# Side-chain changes in a minibinder against a PaaI family thioesterase

The target is a PaaI family thioesterase from Gemmiger formicilis: MEYYEALQKLISHDDFTKSLGFTVHEMGKDYVSLEAGVTMEHCNGYGALHGGYLMALADCAAGYAAFTDGRYYVTQSNHMSFLKNVSSGKIFINARVLKRGRLVSVVRVEIFSGEECLLCEGSFNCYCIEPGESGK

The starting binder has 94 residues: SSDDERIIVLLFTRKDGSSLRLIINLDKRIYFFIELDPDGEELSESPEVRLDGERDPSESDLERIYRDVMERLRGDDPDLTLARFKRRVERVLR

The site centres on a target strand running from T23 to G28. The binder's first strand pairs with it through backbone hydrogen bonds, from V9 to target M27 and from L11 to target H25. The binder's second helix lies alongside, reaching target H25, E26, Y31, R96 and E115, while its first two strands also meet target M1 and Y4.

All structures and outcomes here are computer predictions, with binding judged by how a model scores the interface. Each round alters the current lead, initially the starting binder, and is compared with it.

## Round 1: I8Y, L10T, I23M and V92W

These four changes make the design far less likely to bind, by the model. In the lead, L10, I23 and V92 rest against target E26, M1 and Y31 respectively, while I8 grazes target M27. The variant has no reliable placement. The larger aromatic side chains may crowd the interface, but no change can be singled out.

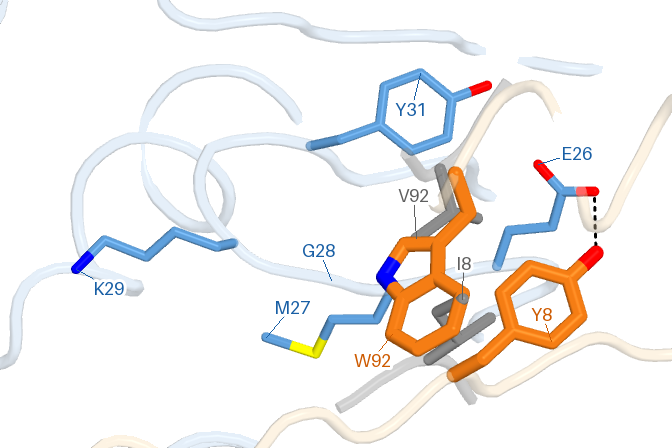
V92W and I8Y near target E26, M27 and Y31, with old side chains in gray, new ones in orange and target residues in blue. These views use one predicted model apiece and draw its polar contacts as dashes; the text follows the consensus of the predictions, so the two can differ.

## Round 2: L11N

L11N is superior by the score and becomes the current lead. Leucine offers only its backbone hydrogen bond to target H25. Asparagine keeps that bond, packs against H25 and adds a hydrogen bond to the target's V24 backbone. A short amide plausibly suits a strand edge, where backbone groups are exposed.

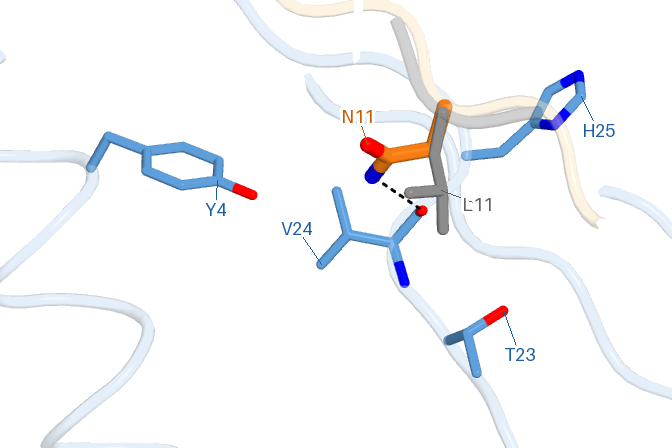
L11N beside target V24 and H25.

## Round 3: R84F

With R84F, predicted binding becomes less likely, and the change is dropped. This second-helix arginine forms a salt bridge with target E115. Phenylalanine still touches the glutamate but cannot balance its charge, a likely reason for the decline.

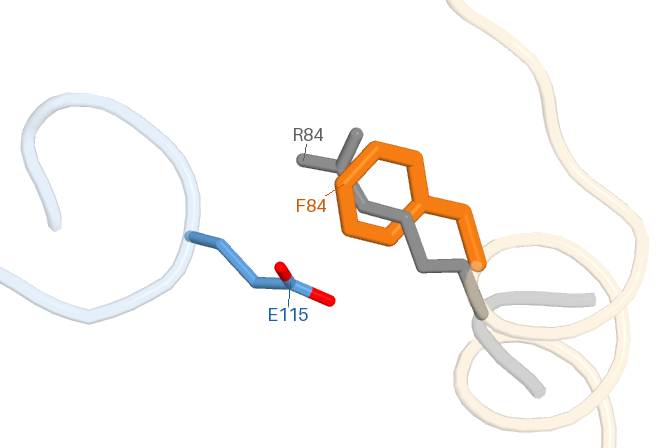
R84F beside target E115.

## Round 4: E5D, I7T, V9N and R55D

The model rates this combination more likely to bind, and all four changes carry forward. On the first strand, I7 and V9 had packed against target M1; T7 and N9 instead hydrogen-bond to target E2, whose carboxylate suits hydroxyl and amide donors. N9 retains the contact with target Y4 and the backbone bond to M27.

Binder D5 only brushes target Y3, and D55 has no lasting contact. The new bonds therefore seem the likeliest benefit, even though binder N11 and R21 lose hydrogen bonds to target V24 and Y4 respectively.

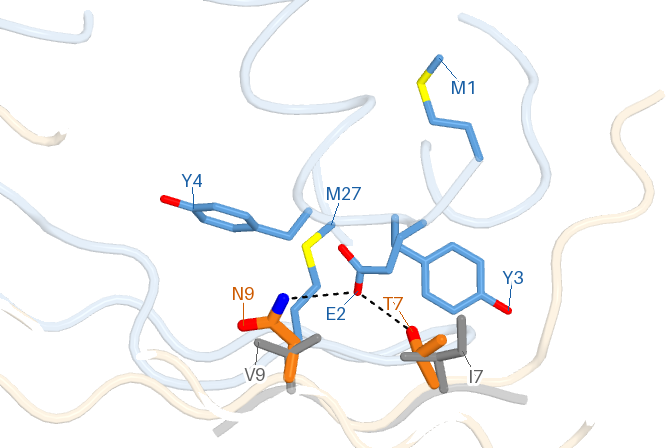
V9N and I7T near target M1, E2, Y4 and M27.

## Round 5: R88K

R88K scores as far inferior, so the lead stands. From the second helix, R88 hydrogen-bonds to both the backbone and side chain of target H25, forms a salt bridge with E26 and packs against both. With lysine, the model cannot place the binder dependably. Charge alone is evidently insufficient; arginine's broad guanidinium group can probably bridge partners that a single amine cannot.

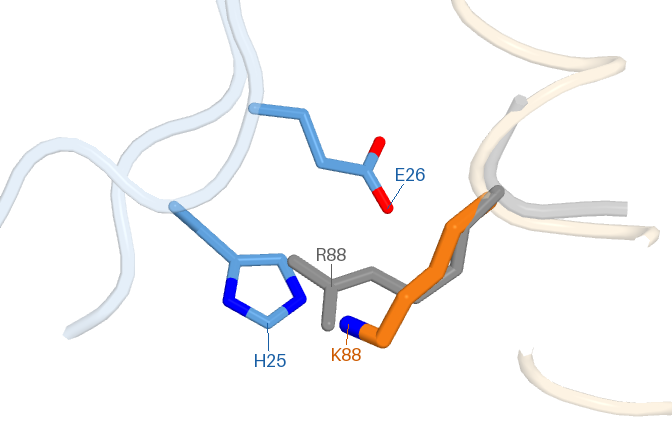
R88K beside target H25 and E26.

## Round 6: N9K and R88I

Together, N9K and R88I leave the design much less likely to bind, by the model. No trustworthy pose emerges. Isoleucine cannot reproduce R88's polar bonds to target H25 and E26, which could explain the result, leaving the effect of lysine at 9 unknown.

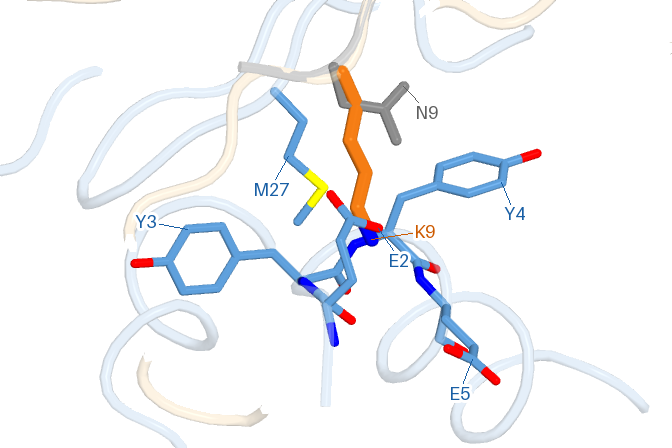
N9K near target E2, Y4 and M27, with the variant laid onto the earlier pose.

## Round 7: N9I, R29K, F32Y and P47A

This set is inferior by the score and is not kept. I9 preserves strand pairing with target M27 but trades the hydrogen bond to E2 for packing against M1. Binder D3 also comes close to the like-charged target E2. The other three changes make little or no contact, so position 9 is the main suspect.

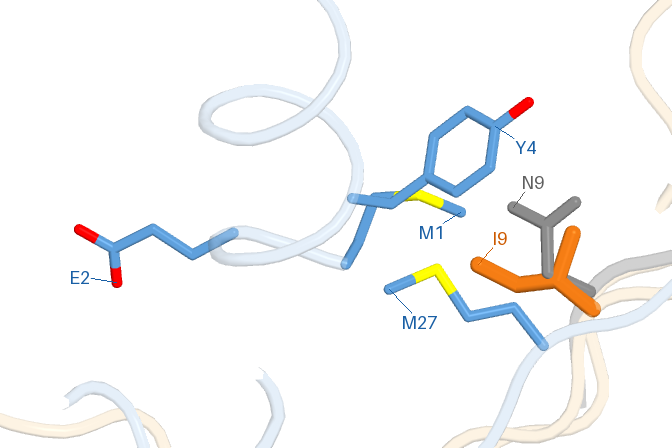
N9I near target M1, E2, Y4 and M27.

## Round 8: R88Q

R88Q sharply lowers the modelled likelihood of binding and is set aside. Glutamine still hydrogen-bonds to target E26, but the salt bridge and this position's contacts with H25 disappear. Taken with lysine, this suggests that the position needs both arginine's charge and its multiple donors.

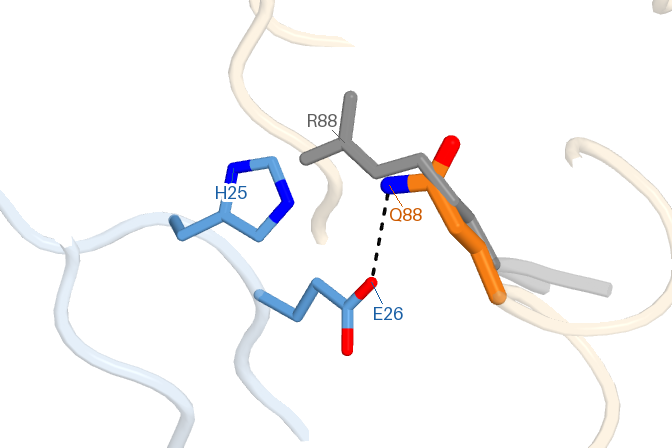
R88Q beside target H25 and E26.

## Round 9: V92Y

By the score, V92Y is far inferior, and valine stays. V92, on the second helix, nestles against target Y31, whereas the tyrosine variant finds no convincing pose. The ring may be too large for that space, as tryptophan may have been in round 1.

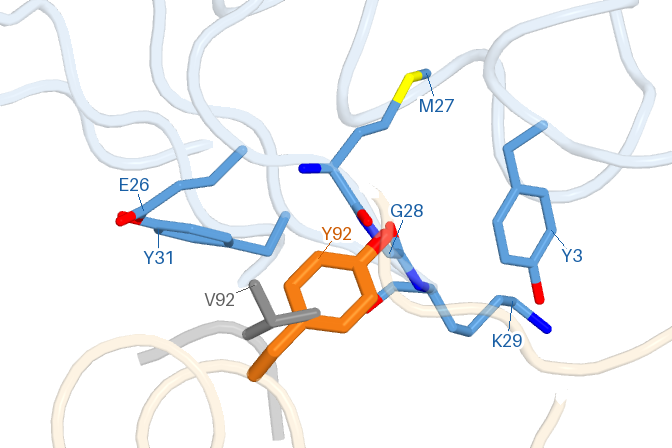
V92Y near target E26, G28 and Y31, with the variant laid onto the earlier pose.

## Round 10: R6D

R6D makes binding less likely in the model and goes no further. In the loop before the first strand, R6 scarcely reaches target Y3, while D6 packs against target K29, though without a salt bridge. An acid beside a lysine looks reasonable, and the contacts do not explain the decline.

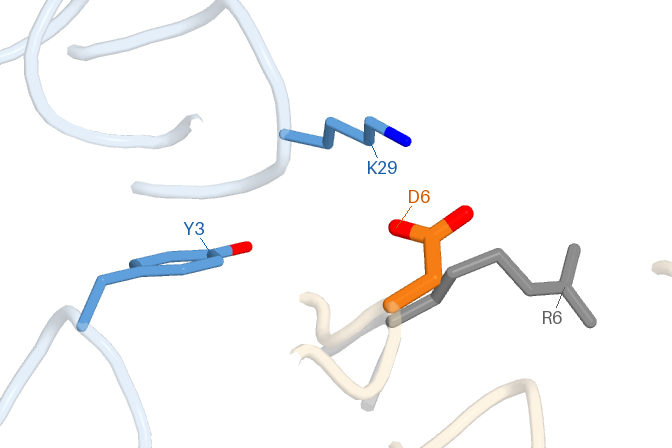
R6D near target Y3 and K29.

## Round 11: S2E and V92S

The pair proves far inferior by the score and is discarded. Glutamate at binder position 2 loses serine's faint contact with target D69. S92 merely skims target Y31 and its neighbours, giving up valine's packing. That loss is the likelier cause, suggesting that 92 needs some hydrophobic bulk.

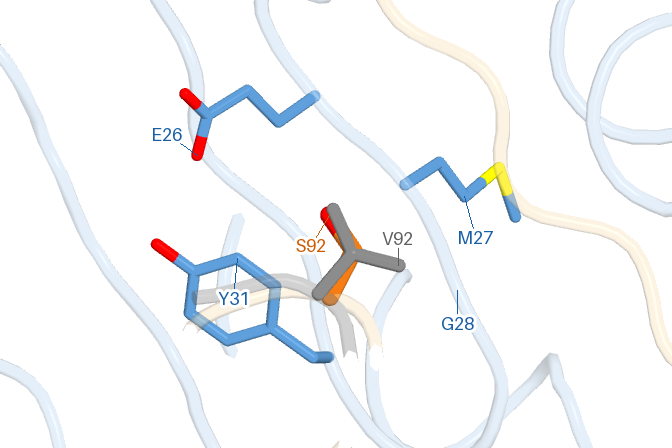
V92S near target E26, M27, G28 and Y31.

## Round 12: D5E, T7N, L10K and R88E

Binding is far less likely with these four, by the model, and the lead is unchanged. The binder's position is too uncertain for contacts to be read. R88E would put an acid where arginine paired with target E26, so repulsion is plausible, though T7 and L10 also held interface contacts.

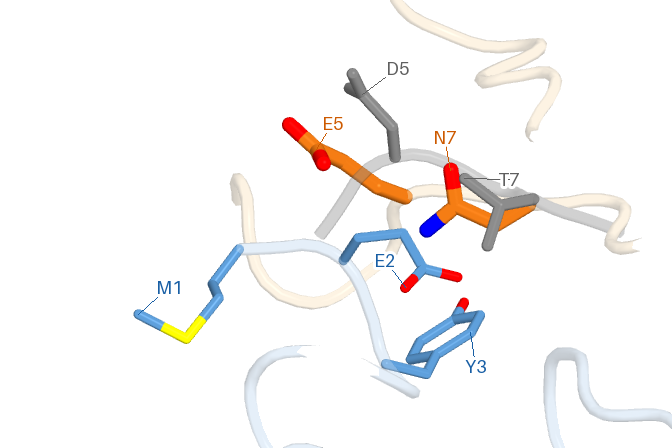
T7N and D5E near target M1, E2 and Y3, with the variant laid onto the earlier pose.

## Round 13: R21K, R84Q, R87H and R94M

Replacing these four arginines gives a far inferior score, so all are retained. On the second strand, K21 loses R21's packing against target Y4 and its bond to the V24 backbone. Q84 gives up the salt bridge to target E115, and H87 makes no lasting contact. M94 removes a like-charge encounter with target R96, but any relief is apparently outweighed.

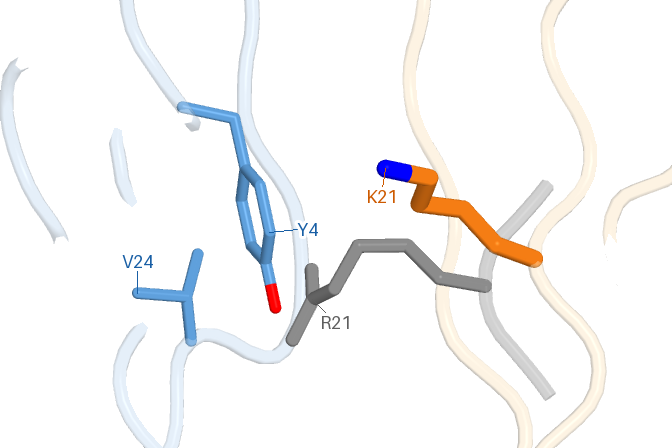
R21K near target Y4 and V24.

## Round 14: S2N and F32Y

With S2N and F32Y, the design is more likely to bind, by the model, and takes over as the current lead. Where S2 only grazed target D69, N2 packs against target F67 and G70 and hydrogen-bonds to the G70 backbone. Y32 makes no lasting contact, so the amide's extra reach probably matters more, although neither change is tested alone. The gain comes despite R84 losing its salt bridge to target E115.

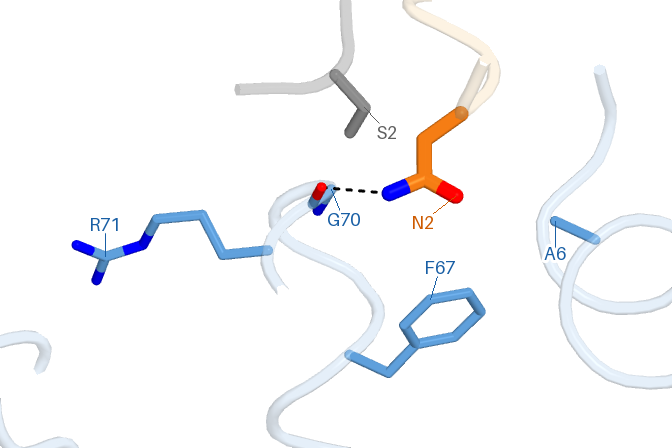
S2N near target F67, G70 and R71, with the old binder laid onto the new pose.

## Round 15: S19T and R94Q

These two changes are inferior by the score and are left behind. Binder residue 19 has no steady contact either way. Near the binder's C-terminus, Q94 replaces repulsion from target R96 with a hydrogen bond. However, the binder shifts: N2 loses its packing on target F67 and G70, and T7 its bond to target E2. Those losses may outweigh the local gain.

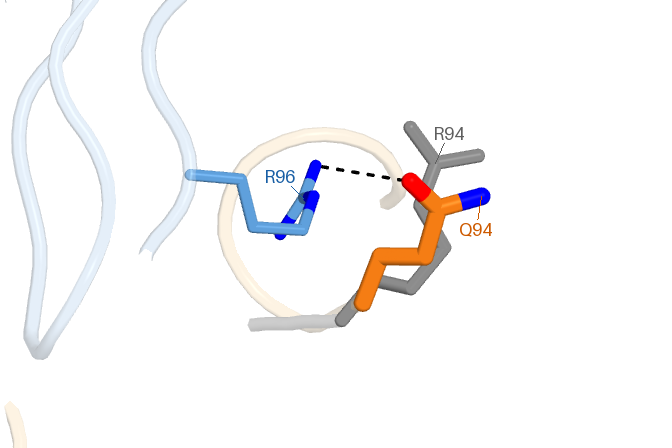
R94Q beside target R96.

## Round 16: T7V, I23L, R84K and R91H

The model finds this variant less likely to bind, and the lead holds. V7 resembles threonine in shape but lacks the hydroxyl that bonded to target E2. H91 keeps the contacts with target Y31 and R96 but loses the salt bridge to E26. L23 and K84 behave much like their predecessors, which points to the two lost polar interactions.

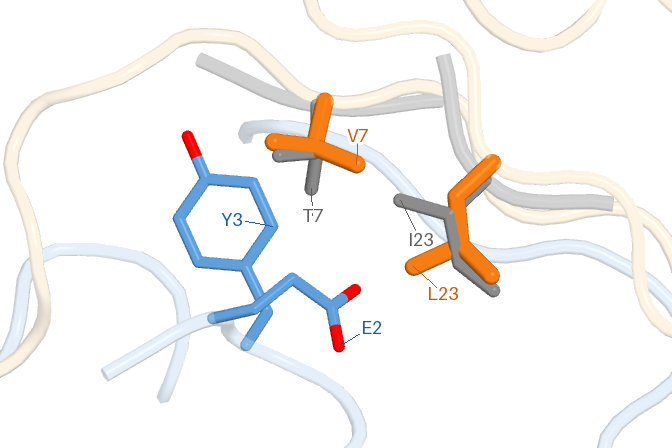
T7V and I23L near target E2 and Y3.

## Round 17: R6T and T7N

R6T with T7N is far inferior by the score, and neither is kept. T6 has no stable contact, while N7 hydrogen-bonds to target E2 without threonine's packing. Elsewhere, N2 loses its packing on target F67 and G70, and R21 its bond to target V24. A donor at 7 apparently does not suffice to preserve the surrounding fit.

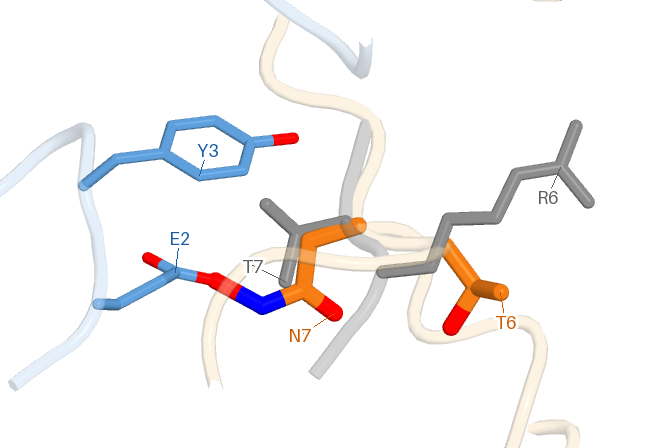
T7N and R6T near target E2 and Y3.

## Round 18: R6T and N9L

Pairing R6T with N9L lowers the predicted chance of binding, so the lead remains. L9 keeps its contacts with target Y4 and M27 but cannot hydrogen-bond to E2. The pose moves, and N2 again loses its packing. Like isoleucine earlier, leucine seems a poorer match here, though R6T may contribute.

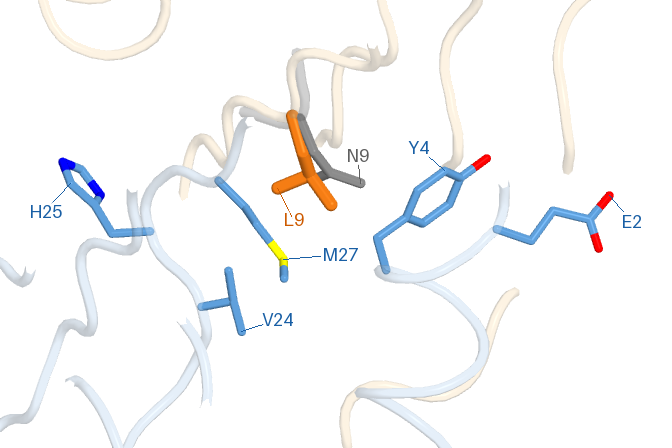
N9L near target E2, Y4 and M27.

## Round 19: D3L, N9Q, I23E and R91M

This combination is far less likely to bind, by the model, and is not adopted. L3 gives up the loop's hydrogen bonds to target M1, and E23 moves from target E2 to M1. Q9 and T7 both lose their bonds to target E2, N2 loses its packing, and M91 cannot form the salt bridge to target E26. The cost cannot be assigned to one change.

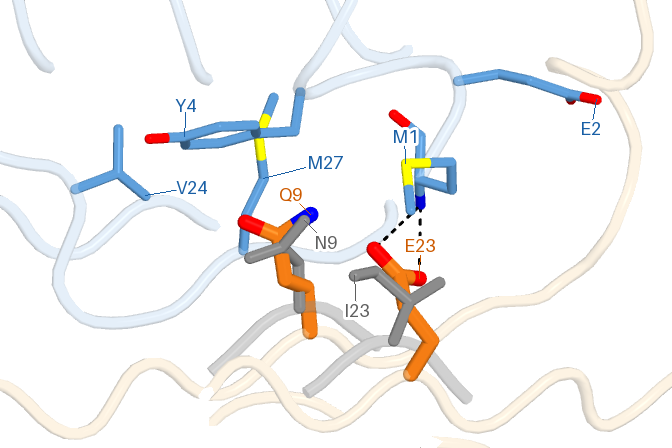
N9Q and I23E near target M1, E2, Y4 and M27.

## The resulting design

The best design is the lead from round 14: SNDDDRTINLNFTRKDGSSLRLIINLDKRIYYFIELDPDGEELSESPEVRLDGEDDPSESDLERIYRDVMERLRGDDPDLTLARFKRRVERVLR

It carries S2N, E5D, I7T, V9N, L11N, F32Y and R55D. Its interface is confidently predicted, and by the model it is far more likely to bind than the starting binder.

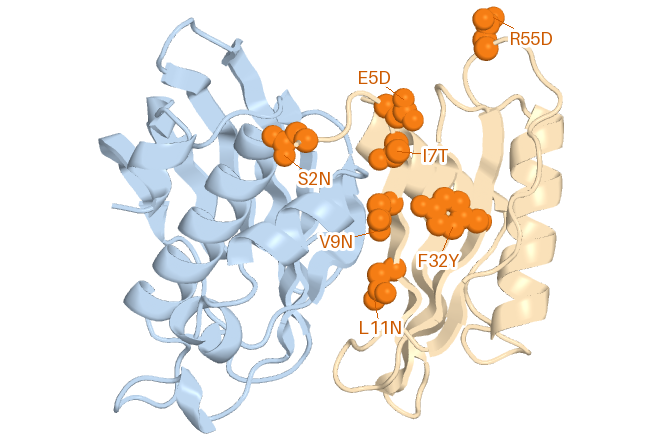
The whole final complex, with the target pale blue, the binder pale orange and side chains that differ from the start as orange spheres.

## What this target wants

The predictions favor a binder strand paired with target H25 and M27 and carrying short polar side chains: asparagine at 11 against H25, and threonine at 7 and asparagine at 9 bonding to target E2. Asparagine at 2 appears to add an anchor at target F67 and G70, and arginine at 21 to hold target Y4 and V24. Of these, only N11 is supported by a single change.

On the helix, the clearest preference is arginine at 88, spanning target H25 and E26; even lysine and glutamine fare far worse. Position 92 favors compact, hydrophobic valine against target Y31, and arginine at 91 probably helps through a second salt bridge to E26.

The predictions argue against replacing R88, or placing a large ring at 92, phenylalanine at 84 or aspartate at 6. Less firmly, they discourage serine at 92 and hydrophobic residues at 7 and 9. A new local contact is best judged by whether the rest of the interface stays in place.